Interface mutations in a minibinder against an oyster fucolectin-domain protein

The target was a fucolectin tachylectin-4 pentraxin-1 domain-containing protein from the oyster family, Ostreidae, possibly just one domain of it: MIMRFLTLIYFCLGHANVILSNADLKNVAYAKSVTLSSEFNTDRTFPGSKAVNGFLSDFAHTATEKYPWLRIDLGANYQVHEIEVFARSDCCDYQLHDLDVRVGHSINNLRLCGHFTGHTTVGGRIPVWCPQNVTGRYVQIQIVAGTSNVLSPAEVLVWGVHVN

The starting design was an 87-residue minibinder: MKVIKEFKIDDDNKLVVIIEQDEKGKSKIEAALVNIETGEAKNKKVVKVKKKVDVDNIEAPARRGYVVLPLLDENGKYISDLYILLI

Predicted starting complex, target first:
């Protein structure tokens, strides 16, 4: 309860800027092309597309790596304001943790949008805000802590506005 | 118990959430994006949990297309939030 109210109060405190941004923002990640740094198994049970299909009951899943990542090709340039990452709903809330979010016009020039320290609950939400309102076609999330990780988001929402 | 909650999100659309809870503390949640004028439902989702929903504190953040349902344990203590995407 307190955490939910604190999140809502934060949005309200940025009211002037958020009102304009919220009116224009859309989830631009839906059904977009997604690349994972690796996949958990060979039968494609958990491909990157599970992270942008609108269902919180499934998830994408990398193989075990030190710093696994997921990259979304938005297909066009967007001004990106916020990324929301949802943890898998069946278990393993610790798997989604310590995320860097990067945005850029090319895969080779991704700029940091924001970072989230820690993890959330099972089926929980990790918000990452882009204070610079960076622009790009590609959005990448990456675990940047620990020595042995899997990246298993149920869904990734990218709140943005199309730019030319 | 059956509870219906509605959340208008723009001039044309609302989110409708139907919660059924049994005496064993299990909940069935149905949710959909509904056109206000025609009544047409889209993106219907059904979620079942072995927890009660705090039906008085369900939220739908503006223009985000998801609902937030607080879950309670057997003692009525808050556990976590359940999210349902209806985008």

The site combined target strand residues, including the acidic E82 and E84 and the hydrophobic F86, L157 and W159, with loop residues such as A23, G54, F55 and L56. The binder met it through K45, R63, R64, Y66, Y83 and L85. All structures and binding effects were computed rather than measured. Each variant was made from, and compared with, the best design so far, called the incumbent.

The first variant changed E to S at position 59, a binder strand residue with no steady hold on the target. On this prediction, binding would be about the same. Serine found no lasting partner either, and the starting design remained the incumbent.

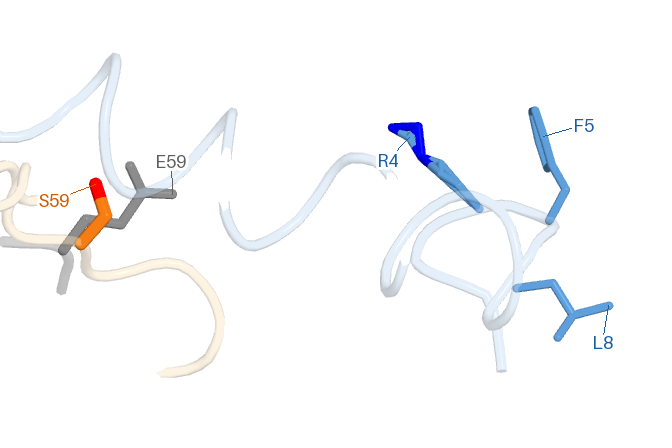
E to S at position 59 near target R4, F5 and L8, with the old side chain gray, the new one orange and target residues blue. Throughout, dashed lines are the polar contacts of just the one model drawn; the text counts only contacts that most of the models share.

Next came N to L at position 57, in a binder loop that here lacked persistent target contact. With this mutation, predicted binding was roughly maintained. Leucine also stayed unengaged, so its hydrophobicity apparently went unused, and it was not kept.

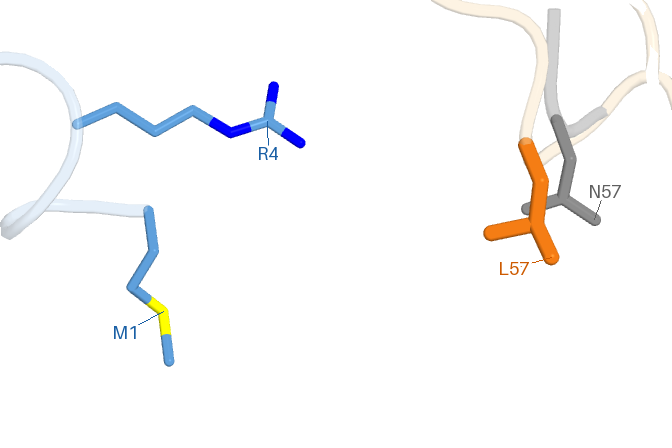
N to L at position 57, near target M1 and R4.

One variant paired R to T at position 63 with S to R at position 80. Binder R63, in a loop, had rested against target A23, while S80, on a strand, only grazed target T121. The modelled effect was improved engagement, and both mutations entered the incumbent. T63 now lay against target N22, and R80 against target T121. Arginine's longer reach may have helped, but neither mutation was tested alone.

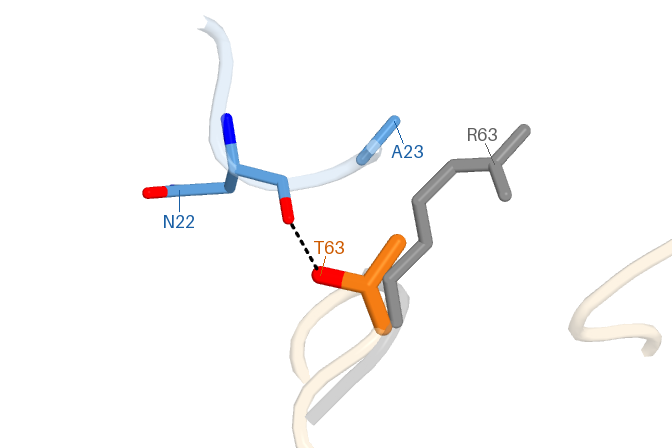
R to T at position 63, with target N22 and A23.

K to Y at position 45 replaced a strand lysine that hydrogen-bonded to the backbone of target G54 and leaned on target F55. This seemed to diminish predicted affinity, and lysine stayed. Tyrosine still touched F55 but lost the hydrogen bond, probably because a rigid ring could not place a donor where the flexible lysine had.

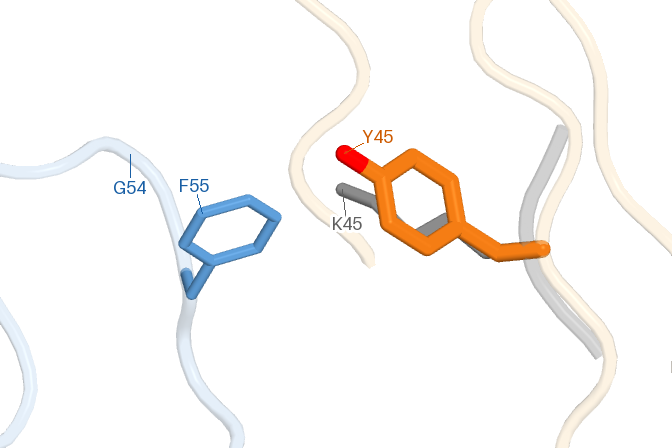
K to Y at position 45, with target G54 and F55 and the old binder laid onto the new pose.

R to G at position 64 was combined with Y to G at position 66. Binder R64, in a loop, formed salt bridges with target E82 and E84 and lay against W159, despite the like charge of target R125 nearby. Binder Y66, on a strand, hydrogen-bonded to target E84 and R125 and contacted F86 and L157. With both glycines introduced, the modelled complex was far weaker, and the pair was dropped. No reliable binding arrangement emerged. Lost side chains and a looser backbone could both have contributed.

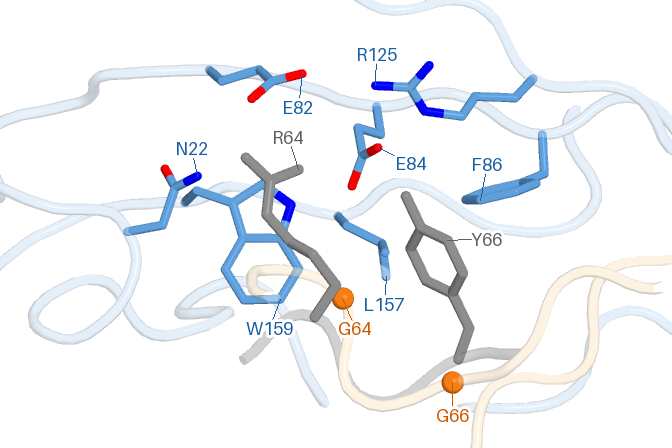
R to G at position 64 and Y to G at position 66, laid onto the earlier pose near target E82, E84, F86 and W159.

I to V at position 84 shortened a binder strand residue that just brushed target L56. On this prediction, binding would be essentially unchanged, so isoleucine stayed. Valine made the same marginal contact, suggesting that the extra carbon mattered little.

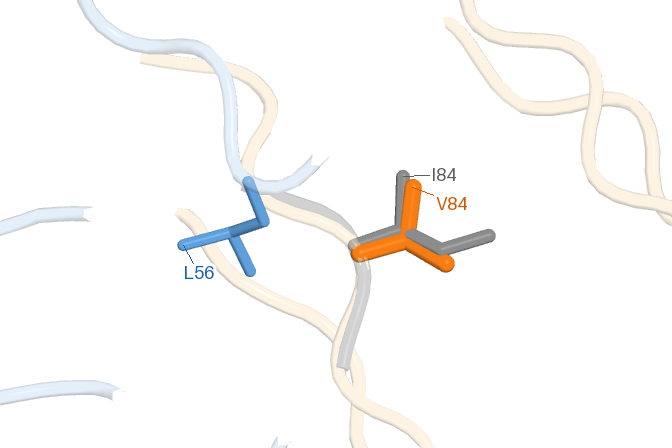
I to V at position 84, beside target L56.

R to A at position 64 then removed, on its own, the side chain that bridged target E82 and E84. Predicted binding was greatly reduced, and the variant was discarded. It could not be placed on the target with confidence. Since binder Y66 was still present, losing the arginine was evidently enough, probably because alanine could neither pair with the acids nor reach target W159.

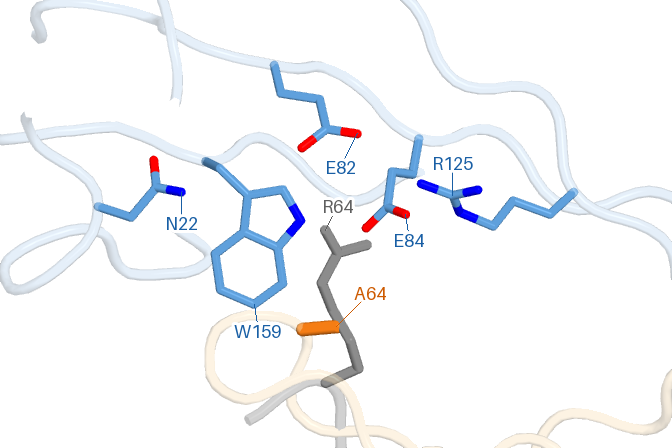
R to A at position 64, with target E82, E84, R125 and W159.

P to H at position 61 altered a binder strand residue with no consistent target contact. Computed engagement improved, and this became the incumbent. The pose shifted, bringing H61 against target I19 and binder F7 and A60 against target V18. The backbone of A60 also hydrogen-bonded to that of target N17. Proline lacks an amide hydrogen and restricts the backbone, so its removal may have helped the strand pair with this target segment as much as the histidine ring did.

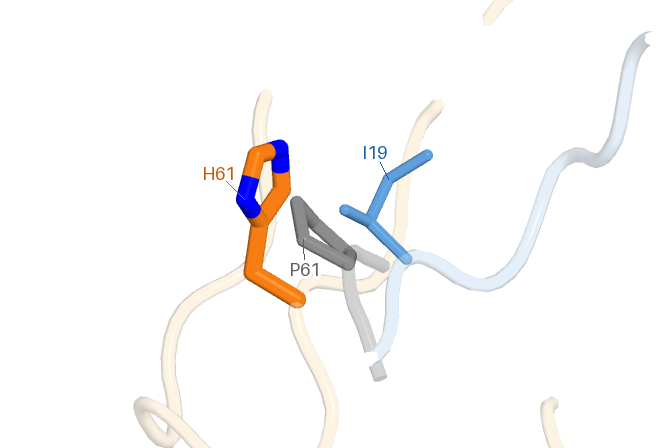
P to H at position 61, with target I19 and the old binder laid onto the new pose.

R to N at position 64 put a neutral polar residue in place of the arginine, which still engaged target E82, E84 and W159. It seemed to diminish predicted affinity sharply and was not kept. Again the binder had no dependable placement. Asparagine can hydrogen-bond, but like alanine and glycine it presumably lacked the necessary charge and length.

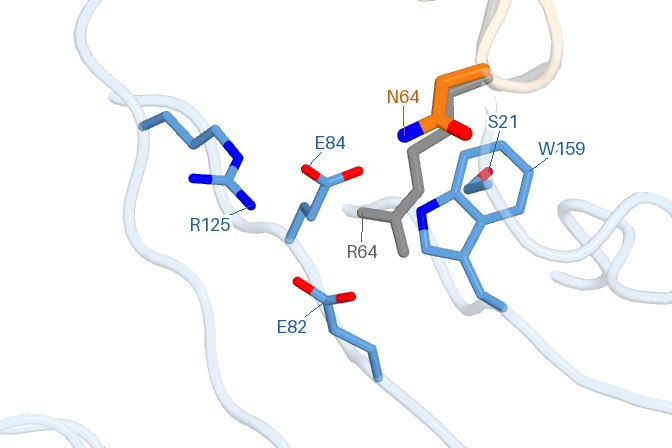
R to N at position 64, laid onto the earlier pose near target E82, E84 and W159.

K to R at position 45 came with Y to K at position 83. Binder K45 still held target G54 and F55, and the strand residue Y83 lay across target F86, G124 and R125. With these introduced, the computed complex was much weaker, and the incumbent stood. The pose was too uncertain to interpret. Trading an aromatic ring for a positive charge beside target R125 was a plausible cause, though not an isolated one.

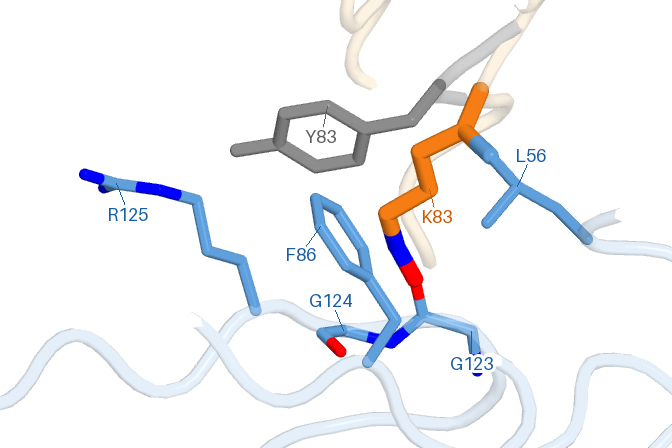
Y to K at position 83, with target F86, G124 and R125.

K to F at position 45 offered a purely hydrophobic ring where lysine had bonded to target G54 and touched F55. On this prediction, binding would be far weaker, so lysine stayed. Phenylalanine made no steady contact, and the pose moved. Binder R80 gained a hydrogen bond to the backbone of target V122, but binder F7 and A60 lost their hold on target N17 and V18. As with tyrosine, the missing bond to G54 probably mattered.

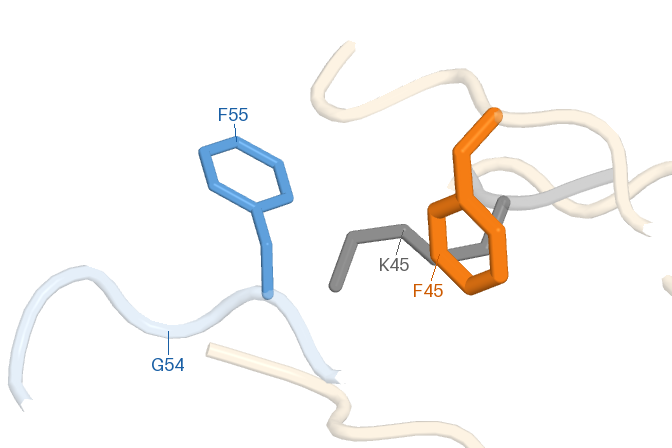
K to F at position 45, with target G54 and F55.

A to K at position 60 enlarged a strand residue that sat against target V18 and made backbone hydrogen bonds with target N17 and I19. With lysine there, expected binding was greatly reduced, and alanine was retained. K60 lost contact as the pose shifted, and binder F7, H61 and A62 also left target V18 and I19. Binder L85 reached target L157, without making up the loss. The long, charged side chain probably did not fit between closely paired chains.

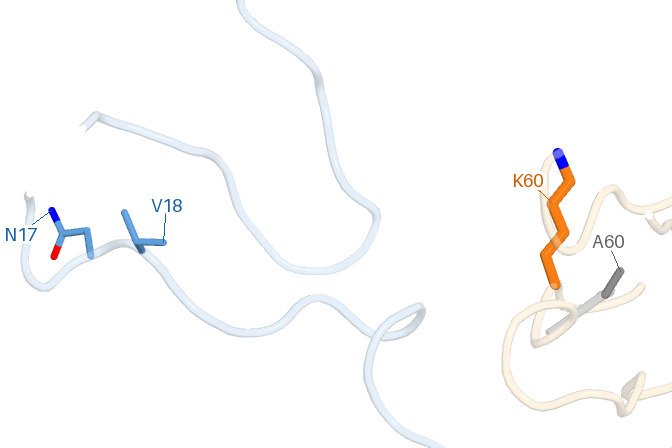
A to K at position 60, with target N17 and V18.

A to L at position 60 was paired with Y to N at position 66. Binder A60 had held target N17, V18 and I19, while Y66 bonded to target E84 and covered F86 and L157. Modelled engagement fell steeply, and neither was kept. No convincing pose was found. Crowding at 60, loss of the ring at 66, or both could have been responsible.

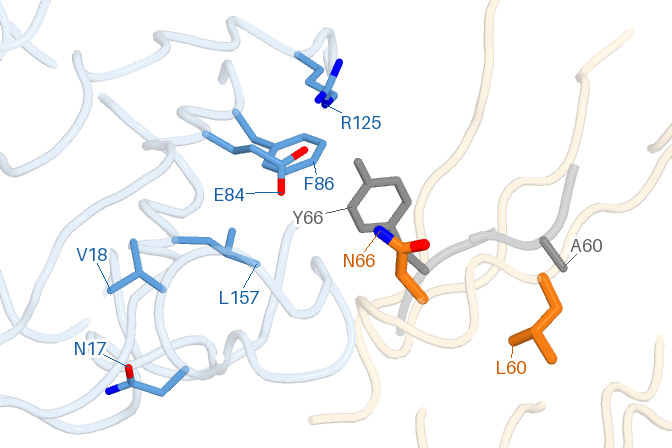
A to L at position 60 and Y to N at position 66, with target N17, V18, E84, F86 and L157.

A to R at position 60, beside target V18, was tried with T to S at position 63. By now binder T63 rested on target L20 and A23 and hydrogen-bonded to S21. The pair seemed to diminish predicted affinity severely and was dropped. R60 had no stable partner, S63 merely skimmed target N22, and the shifted binder lost target V18 and I19. The resemblance to lysine at 60 pointed to bulk or charge there, though serine may have contributed.

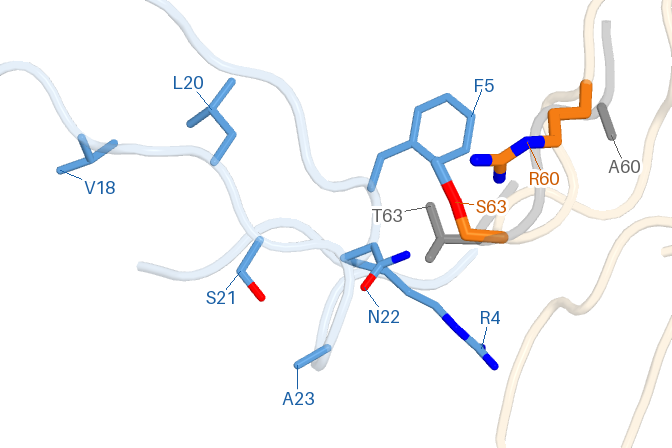
A to R at position 60 and T to S at position 63, with target V18, L20, S21, N22 and A23.

K to R at position 45 returned, this time with K to G at position 51. Binder K45 engaged target G54 and F55, whereas the loop residue K51 had no regular target contact. With both introduced, the predicted complex was tighter and became the incumbent. R45 preserved lysine's contacts, and G51 made no steady ones. Binder R64 gained contact with target S21, and R80 bonded to the backbone of target V122, while T63 lost a hydrogen bond to S21. Neither mutation could be credited alone, but arginine was tolerated at 45, casting more suspicion on the earlier lysine at 83.

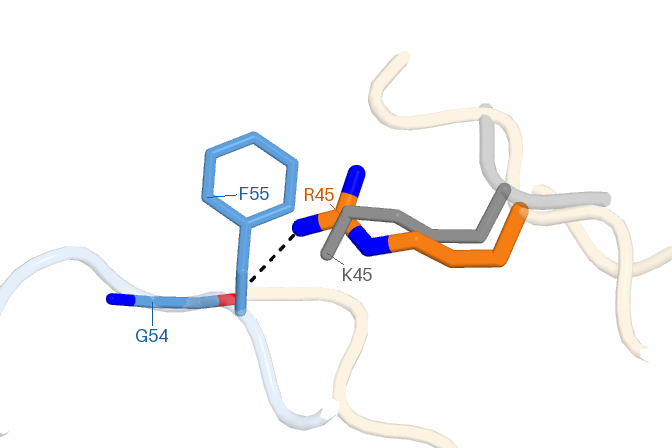
K to R at position 45, with target G54 and F55.

A to K at position 60 was then combined with Y to R at position 66, replacing the binder residues that lay against target V18 and against target E84, F86 and L157, respectively. On this prediction, binding would be much weaker, and the incumbent stayed. K60 again lost contact, and the shifted binder gave up target V18 and I19. R66 formed a salt bridge with target E84, but lacked tyrosine's hydrophobic contacts and sat near the positive target R125. Lysine at 60 had been very costly alone, so the share due to R66 was unclear.

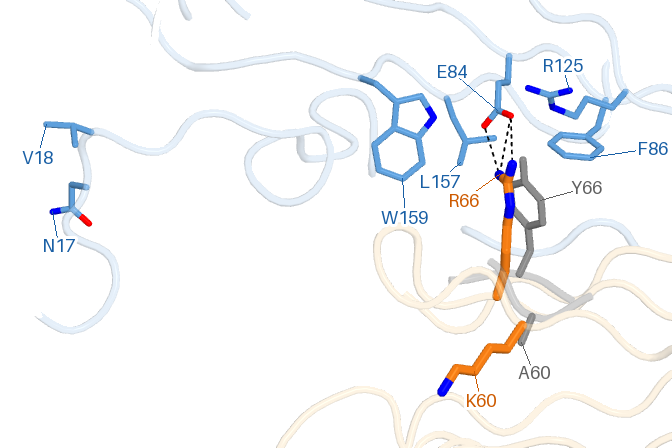
A to K at position 60 and Y to R at position 66, with target N17, V18, E84 and R125.

L to W at position 85 enlarged a binder strand residue nestled against target G54, L56 and E155. With tryptophan, predicted binding was greatly reduced, and leucine stayed. The variant had no trustworthy pose, perhaps because the indole ring was too large for the space.

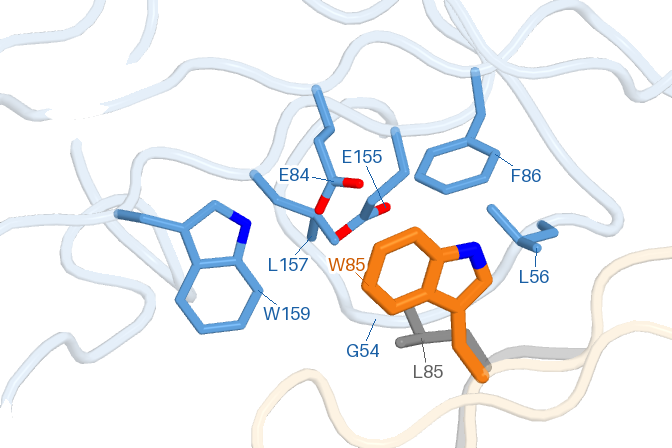
L to W at position 85, laid onto the earlier pose near target G54, L56 and E155.

The best design overall carried K to R at position 45, K to G at 51, P to H at 61, R to T at 63 and S to R at 80. It had a confidently modelled interface and was predicted to bind far better than the start: MKVIKEFKIDDDNKLVVIIEQDEKGKSKIEAALVNIETGEAKNKRVVKVKGKVDVDNIEAHATRGYVVLPLLDENGKYIRDLYILLI

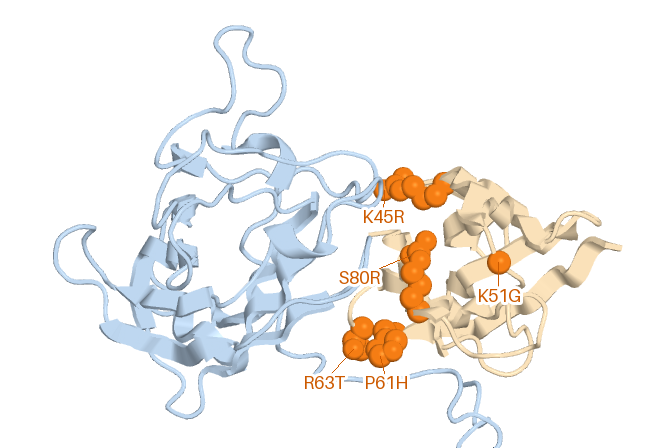
The final complex, with the target pale blue, the binder pale orange and side chains that differ from the start as orange spheres.

For this target, the predictions favored a long, positive arginine at binder position 64, reaching target E82, E84 and W159, and a flexible hydrogen-bond donor, lysine or arginine, at 45 for the backbone of target G54. They also favored backbone pairing between binder positions 60 to 62 and target N17 to I19, with a small alanine at 60, histidine rather than proline at 61, and binder F7 alongside.

Leucine suited position 85. The binder's tyrosines at 66 and 83, both against target F86, appeared worth keeping, as did T63 and R80, although none was varied alone. The mutations at binder positions 57, 59 and 84 made little predicted difference. The changes to avoid, on these predictions, were short neutral residues at 64, aromatic rings at 45, long side chains at 60 and tryptophan at 85.